Recognition of a basic protein surface by a minibinder

A surface rich in arginine and lysine poses a particular problem for a binder. Its charged groups are well solvated, and a partner that displaces their water must offer polar contacts in return while also fitting the nonpolar side chains between them. Such a surface was presented here by the protein component of ribonuclease P from Pseudomonadota.

The target had the sequence MVSPTGADQGFRSAHRLHKTDEYSSVFAFRRALRGRFYMLHYRPNGLDTARLGVVVAKKLAKRANVRNLVKRIAREIFRRQRIELPAMDLVVRLNAPVAKATRAEINLDLLSLLQRLPRQ

The starting minibinder, of 91 residues, was MKKVSDKLYGMFMLFVSENVPGDAEEELEEIFEKYSEEIGEEFSSNPNINDKFMLIGENLTEEKLIEFVKELFKKYPDSEESYEEFLSSLN

The predicted pose of the binder on its target:
Amino acid sequence: MVSPTGADQGFRSAHRLHKTDEYSSVFAFRRALRGRFYMLHYRPNGLDTARLGVVVAKKLAKRANVRNLVKRIAREIFRRQRIELPAMDLVVRLNAPVAKATRAEINLDLLSLLQRLPRQ
Amino acid sequence: MKKVSDKLYGMFMLFVSENVPGDAEEELEEIFEKYSEEIGEEFSSNPNINDKFMLIGENLTEEKLIEFVKELFKKYPDSEESYEEFLSSLN
């Protein structure tokens, strides 16, 4: 018997959520913190690290390069904070337009949410 | 009662997160009004669209949640790919 081909395992970061069911399982935990620009959904994961998924609604950023920029900013902030975060799966969603906001305001909003995550 | 399963709730929240702008409260007012009596004052008096979505997922039956998502798809037809994924999760 040939083993079934596995899911595409090649380049997934151990610190990212990739699959739809990983995102939906975080939402199903029904815990969220609201910021000025972001909403942070979270779920304990039983691993030894936090993991991140990012969602940007098409209506907030219709251009793919803008959506990708928002995702990169969130991932950069997460990467710098990860060791200090609780072992949770996190979904960061952009919740408000950012066209008139500075990068510092956007970054501080996400940092504030990460600091509010429950510990223990 | 046919409460929304965790899987359907998660797929619902993913759908709204991908497709509905966070500042769409006024745009969705008419749709929300259809559910205000059923869910109650915490819903009807809530100024925050995301709290309203969470309340919808917590309080409607699966049949009504599916109807609600269909209403959102009609309002946001660019959501077709996400809507098809949501429907596939029902099977």
């Amino acid at each position: 018997m040939v083993s079934p081909t596995g899911a595409d395992q090649g380049f997934r970061s151990a610190h990212r959520l990739h699959k739809t069911d990983e995102y939906s399982s975080v939402f199903a935990f029904r815990r969220a913190l609201r910021g000025r620009f972001y909403m942070l959904h979270y779920r304990p994961n039983g691993l030894d690290t936090a993991r991140l998924g990012v969602v940007v609604a098409k209506k907030l950023a219709k251009r793919a390069n803008v959506r990708n920029l928002v995702k990169r900013i969130a991932r950069e902030i997460f990467r710098r904070q990860r060791i200090e975060l609780p072992a949770m799966d996190l979904v960061v969603r952009l919740n408000a337009p950012v066209a008139k906001a500075t990068r510092a305001e956007i970054n501080l909003d996400l940092l504030s949410l990460l600091q509010r995550l429950p510990r223990q | 009662m046919k409460k929304v399963s965790d899987k359907l709730y998660g797929m619902f929240m993913l759908f709204v997160s991908e497709n509905v702008p966070g500042d769409a409260e006024e745009e969705l007012e008419e749709i929300f009004e259809k559910y205000s009596e059923e869910i109650g004052e915490e819903f009807s008096s809530n100024p925050n669209i995301n709290d309203k979505f969470m309340l919808i997922g917590e309080n409607l039956t699966e049949e009504k949640l599916i109807e609600f998502v269909k209403e959102l798809f009609k309002k946001y037809p660019d959501s077709e790919e996400s809507y098809e994924e949501f429907l596939s999760s029902l099977n």

All structures and binding outcomes were predictions, with no measured affinities behind them.

At the outset, the binder's first helix laid Y9, M13 and L14 against target F27, while its D6 paired with target R30. From the fourth helix, N50 hydrogen-bonded to target R93 and N95, and D51 paired with target R34. Each mutant was made from the best design so far, called the template, which was replaced only when a mutant surpassed it. All changes were on the binder, as were all residues not assigned below to the target.

With M13E and N48S on the binder, predicted affinity fell far below that of the template. M13 had rested on target F27, and the loop residue N48 on target R34. The mutant could not be placed reliably, so its contacts were unknown, but a carboxylate would be a poor substitute for methionine against an aromatic face.

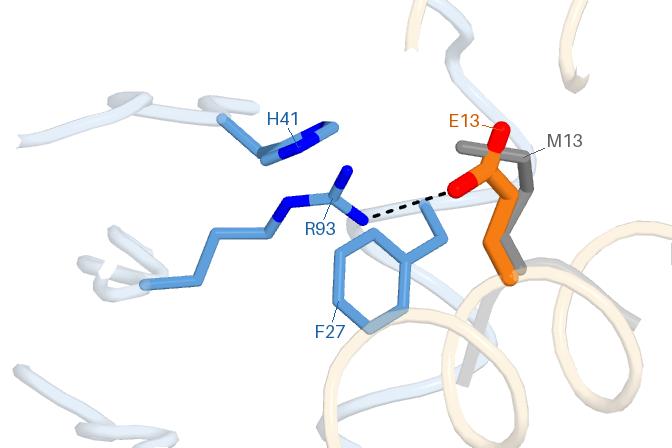
M13E is shown near target F27, H41 and R93, with the old side chain gray, the new one orange and target residues blue. Only one of the repeated predictions is pictured each time, with dashes for its possible hydrogen bonds; some don't hold up in repeat predictions, and the text doesn't count them.

When the binder took on S17V and N50D, the result was a predicted loss of binding. In the first helix, valine gave up serine's hydrogen bond to target R93 and added contact with target F27. D50 formed salt bridges with target R34 and R93 but left target M39 and N95. Y9 also lost target F27, and E18 its backbone hydrogen bond to target K58, so the new ion pairs apparently did not repay the disruption.

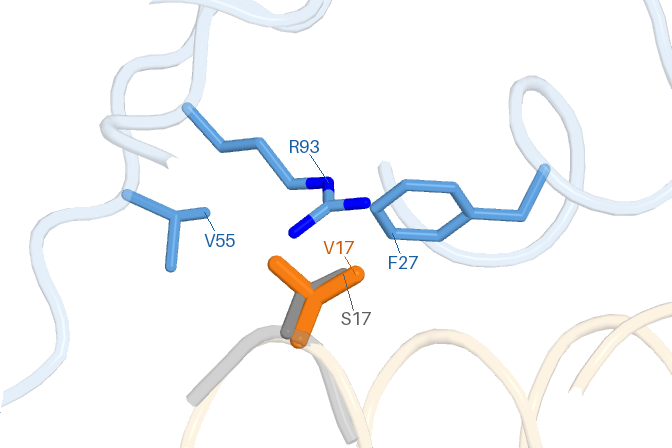
S17V is shown with target F27, V55 and R93.

Modelled binding after S17A and E58D improved greatly, and this mutant became the template. Alanine sacrificed the hydrogen bond to target R93 but nestled against both that residue and target F27. In the fourth helix, E58 had only grazed target R30, whereas the shorter aspartate formed a salt bridge with it. D6 gained contact with target A28, although N50 lost its bond to target N95. Either change, or both, could have supplied the benefit.

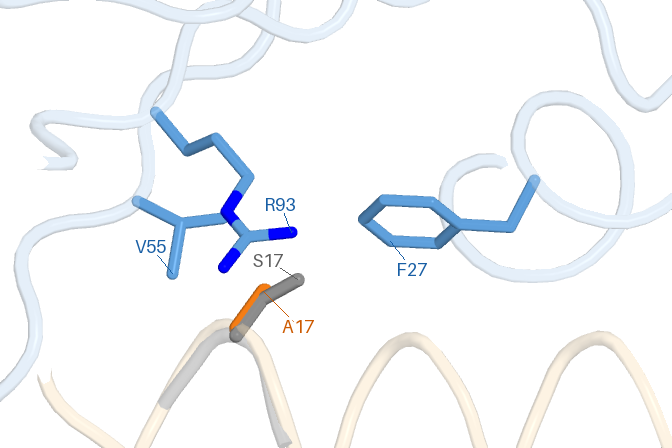
S17A is shown with target F27, V55 and R93.

What K2I and D58G produced was weaker predicted binding. Isoleucine removed a positive charge from beside target R30 and made no lasting contact, while glycine abolished the salt bridge to that arginine. Losing the ion pair, perhaps along with some helix stability, probably outweighed any relief of repulsion.

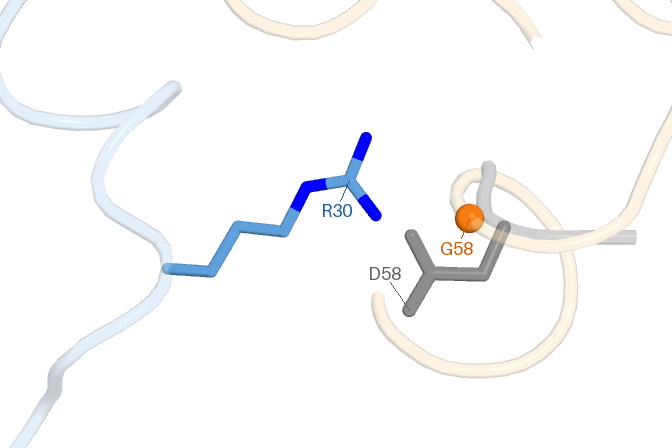
D58G is shown beside target R30.

In the mutant carrying Y9D and V16D, computed affinity decreased sharply. Y9 had covered target F27, A28 and R30, while V16 had brushed target R93. No dependable complex emerged. Aspartate lacks tyrosine's broad surface and is a poor helix former, either of which could have mattered.

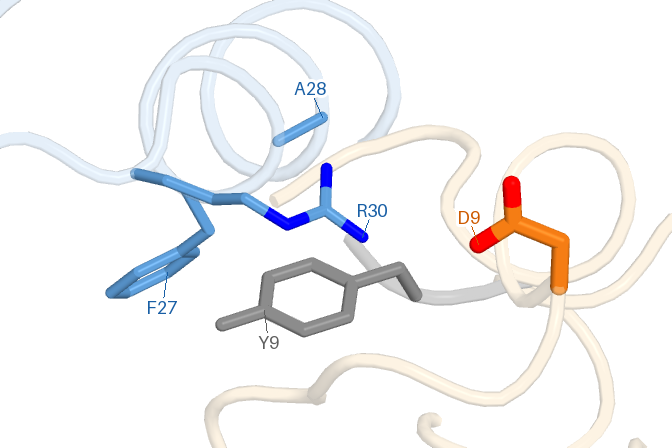
Y9D is laid onto the template's pose beside target F27, A28 and R30.

Giving the binder Y9W and G10R resulted in a large predicted loss of binding, again without a trustworthy pose. G10, next to the tyrosine, had lightly touched target S24, F27 and A28. So close an approach may have left no room for arginine, although the larger ring could also have contributed.

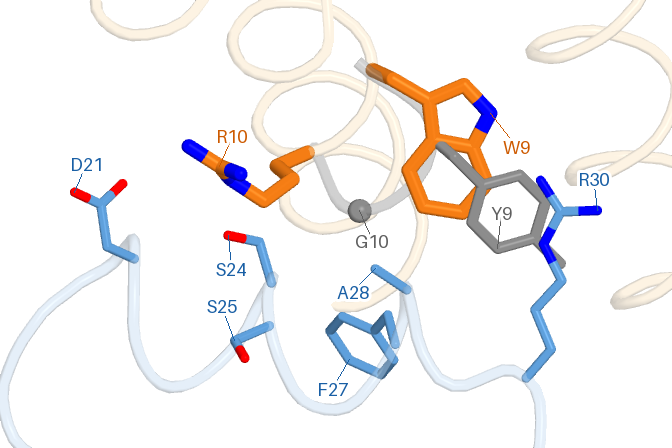
Y9W and G10R are shown with target D21, S24, S25, F27, A28 and R30.

Binding after K2S and A17T deteriorated markedly in the model. Serine replaced the like-charge encounter with target R30 by a hydrogen bond, and threonine kept alanine's contacts with target F27 and R93. However, G22 lost its backbone hydrogen bond to target N95, suggesting that the branched side chain had displaced the nearby loop.

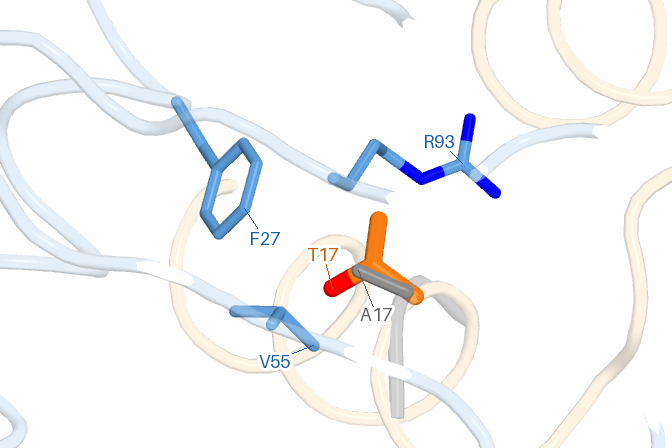
A17T is shown with target F27, V55 and R93.

D23N and E29K together produced tighter predicted binding, and both were carried into the template. The loop residue D23 had only skimmed target N95 and P97, whereas asparagine settled onto the proline, plausibly because a neutral amide sheds water more easily. A17 also reached target V55, and N50 regained its bond to target N95. Position 29, in the second helix, made no persistent contact before or after, though an indirect effect remained possible.

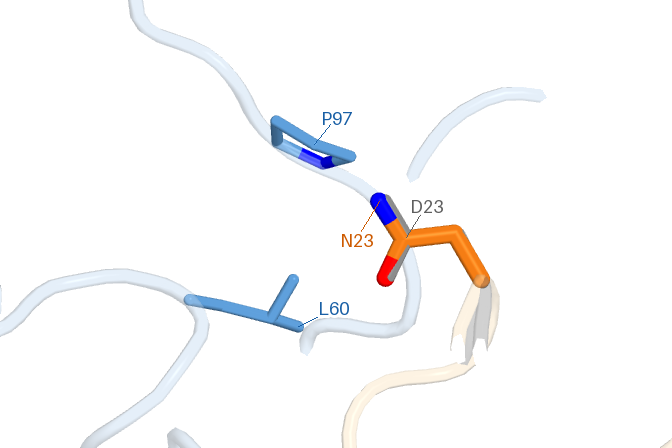
D23N is shown with target L60 and P97.

With L14Y and E27N, predicted affinity decreased relative to the new template. Tyrosine retained leucine's contacts with target Y23 and F27 and added target T20. Asparagine, in the second helix, forfeited a salt bridge to target K59, which paired with D78 instead. That exchange, or the bulk of the ring, may have been the cost.

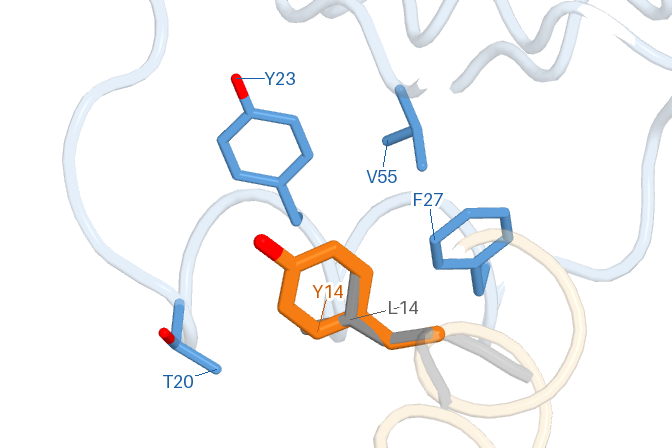
L14Y is shown with target T20, Y23, F27 and V55.

When the binder took on M11K and E18A, the computed result was a loss of binding. In the first helix, M11 had lain against target T20 and S24, while E18 had touched target V55 and bonded to the backbone of target K58. Both replacements made only glancing contact, and E85 came away from target T20, consistent with a loosened interface.

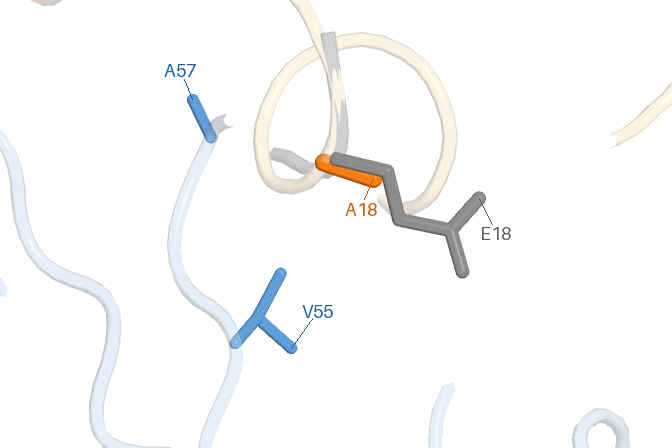
E18A is shown with target V55 and A57.

Predicted binding after K2E and Y9W deteriorated. Despite its complementary charge, E2 did not engage target R30 where lysine had touched it. Tryptophan kept tyrosine's partners, but D6, A17 and N48 lost packing against target A28, V55 and R34, respectively, as though the larger ring had shifted the binder.

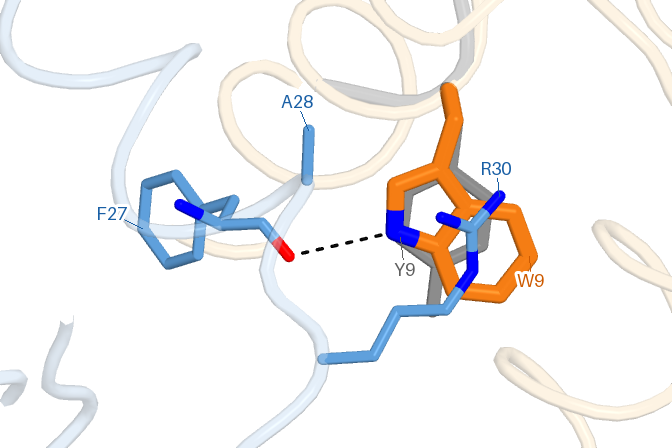
Y9W is shown with target F27, A28 and R30.

What L55A and S79A produced was weaker modelled binding. Neither position steadily touched the target before or after, yet N50 lost its bond to target N95 and D51 its salt bridge to target R34. L55 shared their helix and may have supported them indirectly.

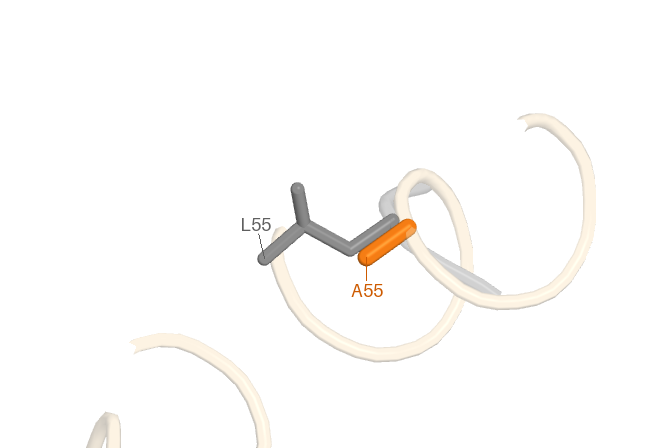
L55A is shown with no target residue near enough to draw.

In the mutant bearing M11K and L90V, expected affinity fell below the template's. This time lysine stayed against target S24, hydrogen-bonded to target T20 and paired with target D21, while position 90 remained out of contact. D6 and A17 lost target A28 and V55, respectively, so the added polar contacts seemed a poor trade for packing.

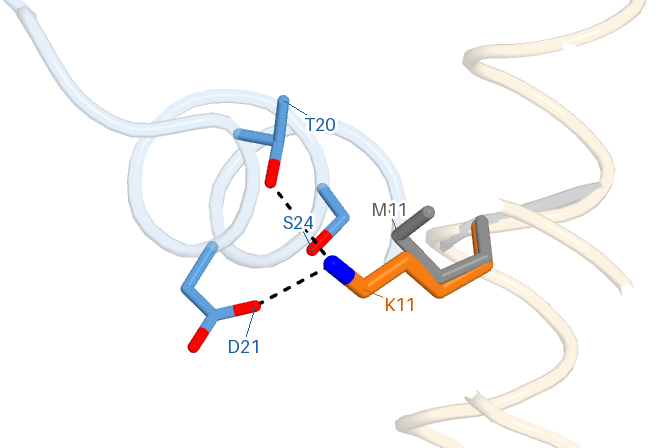
M11K is shown with target T20, D21 and S24.

Introducing Y9W and D78Q resulted in a predicted loss of binding. Glutamine leaned on target K58, which the loop aspartate had scarcely reached. Tryptophan, however, missed target F27, and D6 lost both target A28 and its salt bridge to target R30, again suggesting that the indole fitted less well than tyrosine.

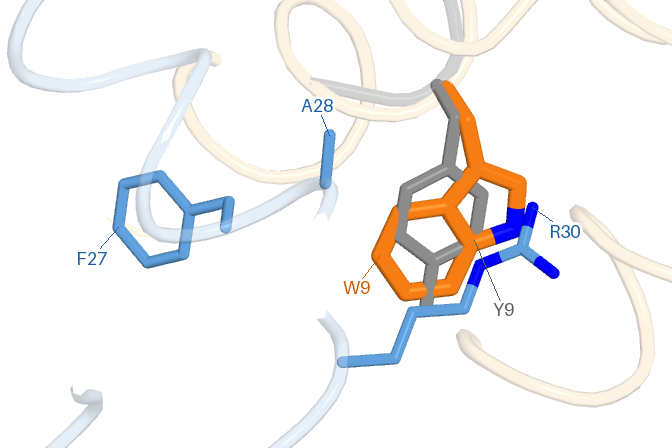
Y9W is shown beside target F27, A28 and R30.

Computed binding after A17G and D78S deteriorated severely. Glycine and serine gained backbone-mediated hydrogen bonds to target A57 and K58, respectively, but alanine's packing against target F27, V55 and R93 vanished. Removing the methyl group probably left a gap and made the helix more flexible.

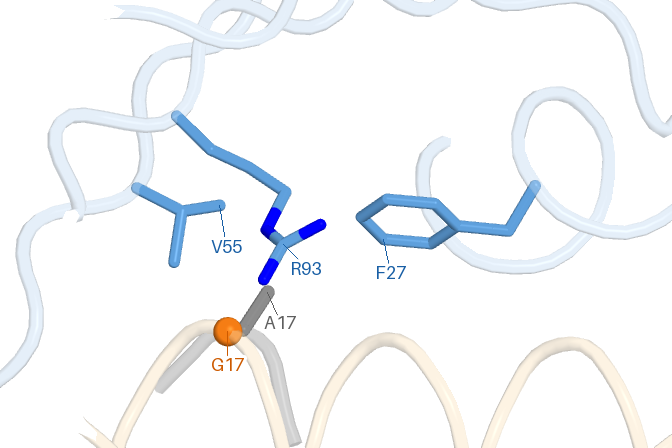
A17G is shown with target F27, V55 and R93.

Y9M and M54R produced much weaker predicted binding. Of tyrosine's partners, methionine kept only target R30. M54, in the fourth helix, had also rested on that arginine, whereas R54 found no stable contact. Lost aromatic packing and charge repulsion were both plausible causes.

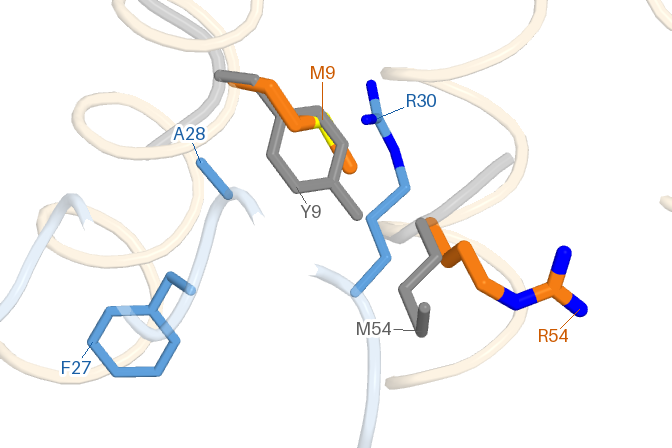
Y9M and M54R are shown with target F27, A28 and R30.

With D6L and D51E, predicted affinity dropped far below the template's. Leucine only grazed target A28 and R30 and could not replace aspartate's salt bridge. Glutamate kept the charge at position 51 yet lost the pairing with target R34, suggesting that side-chain length mattered too.

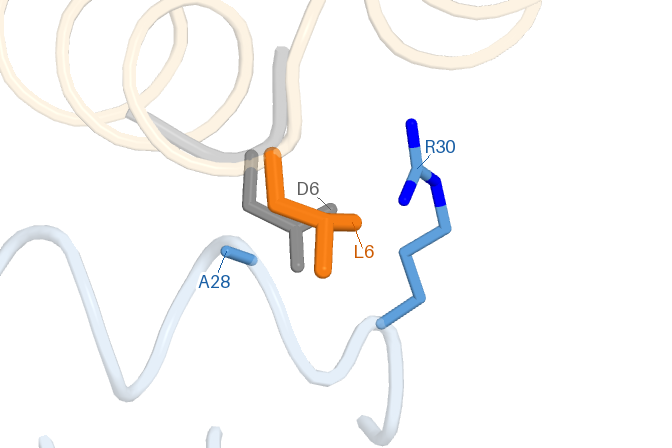
D6L is shown with target A28 and R30.

The best design overall carried S17A, D23N, E29K and E58D. It had a confidently modelled interface and was predicted to bind far better than the starting design.

Its sequence was MKKVSDKLYGMFMLFVAENVPGNAEEELKEIFEKYSEEIGEEFSSNPNINDKFMLIGDNLTEEKLIEFVKELFKKYPDSEESYEEFLSSLN

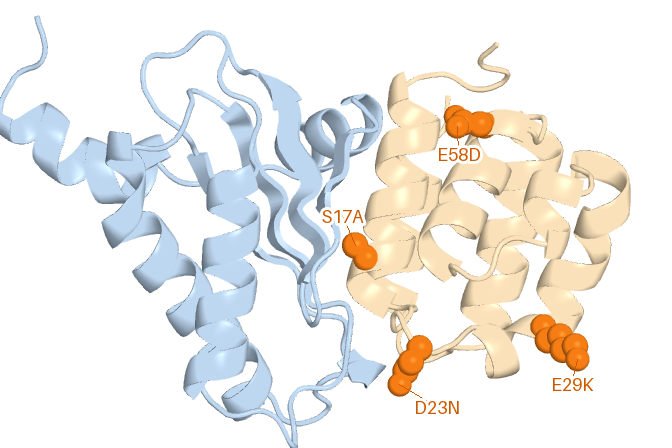
The final complex is shown with the target pale blue, the binder pale orange and the side chains that differ from the start as orange spheres.

Because changes came in pairs, preferences at single positions remained inferences. The predictions favored a first helix fitted closely around target F27, with tyrosine at binder position 9, glycine at 10, methionine at 11 and 13, leucine at 14 and alanine at 17. Around this core they favored aspartates at 6 and 58 and methionine at 54 for target R30, aspartate at 51 for target R34, and glutamate at 27 for target K59. Neutral asparagines suited position 23, against target P97, and position 50, beside target R93 and N95. They disfavored charge or extra bulk in the nonpolar core, branching or glycine at 17, removal of the paired acids, and trimming of L55, and new polar contacts generally did not compensate for disturbed packing.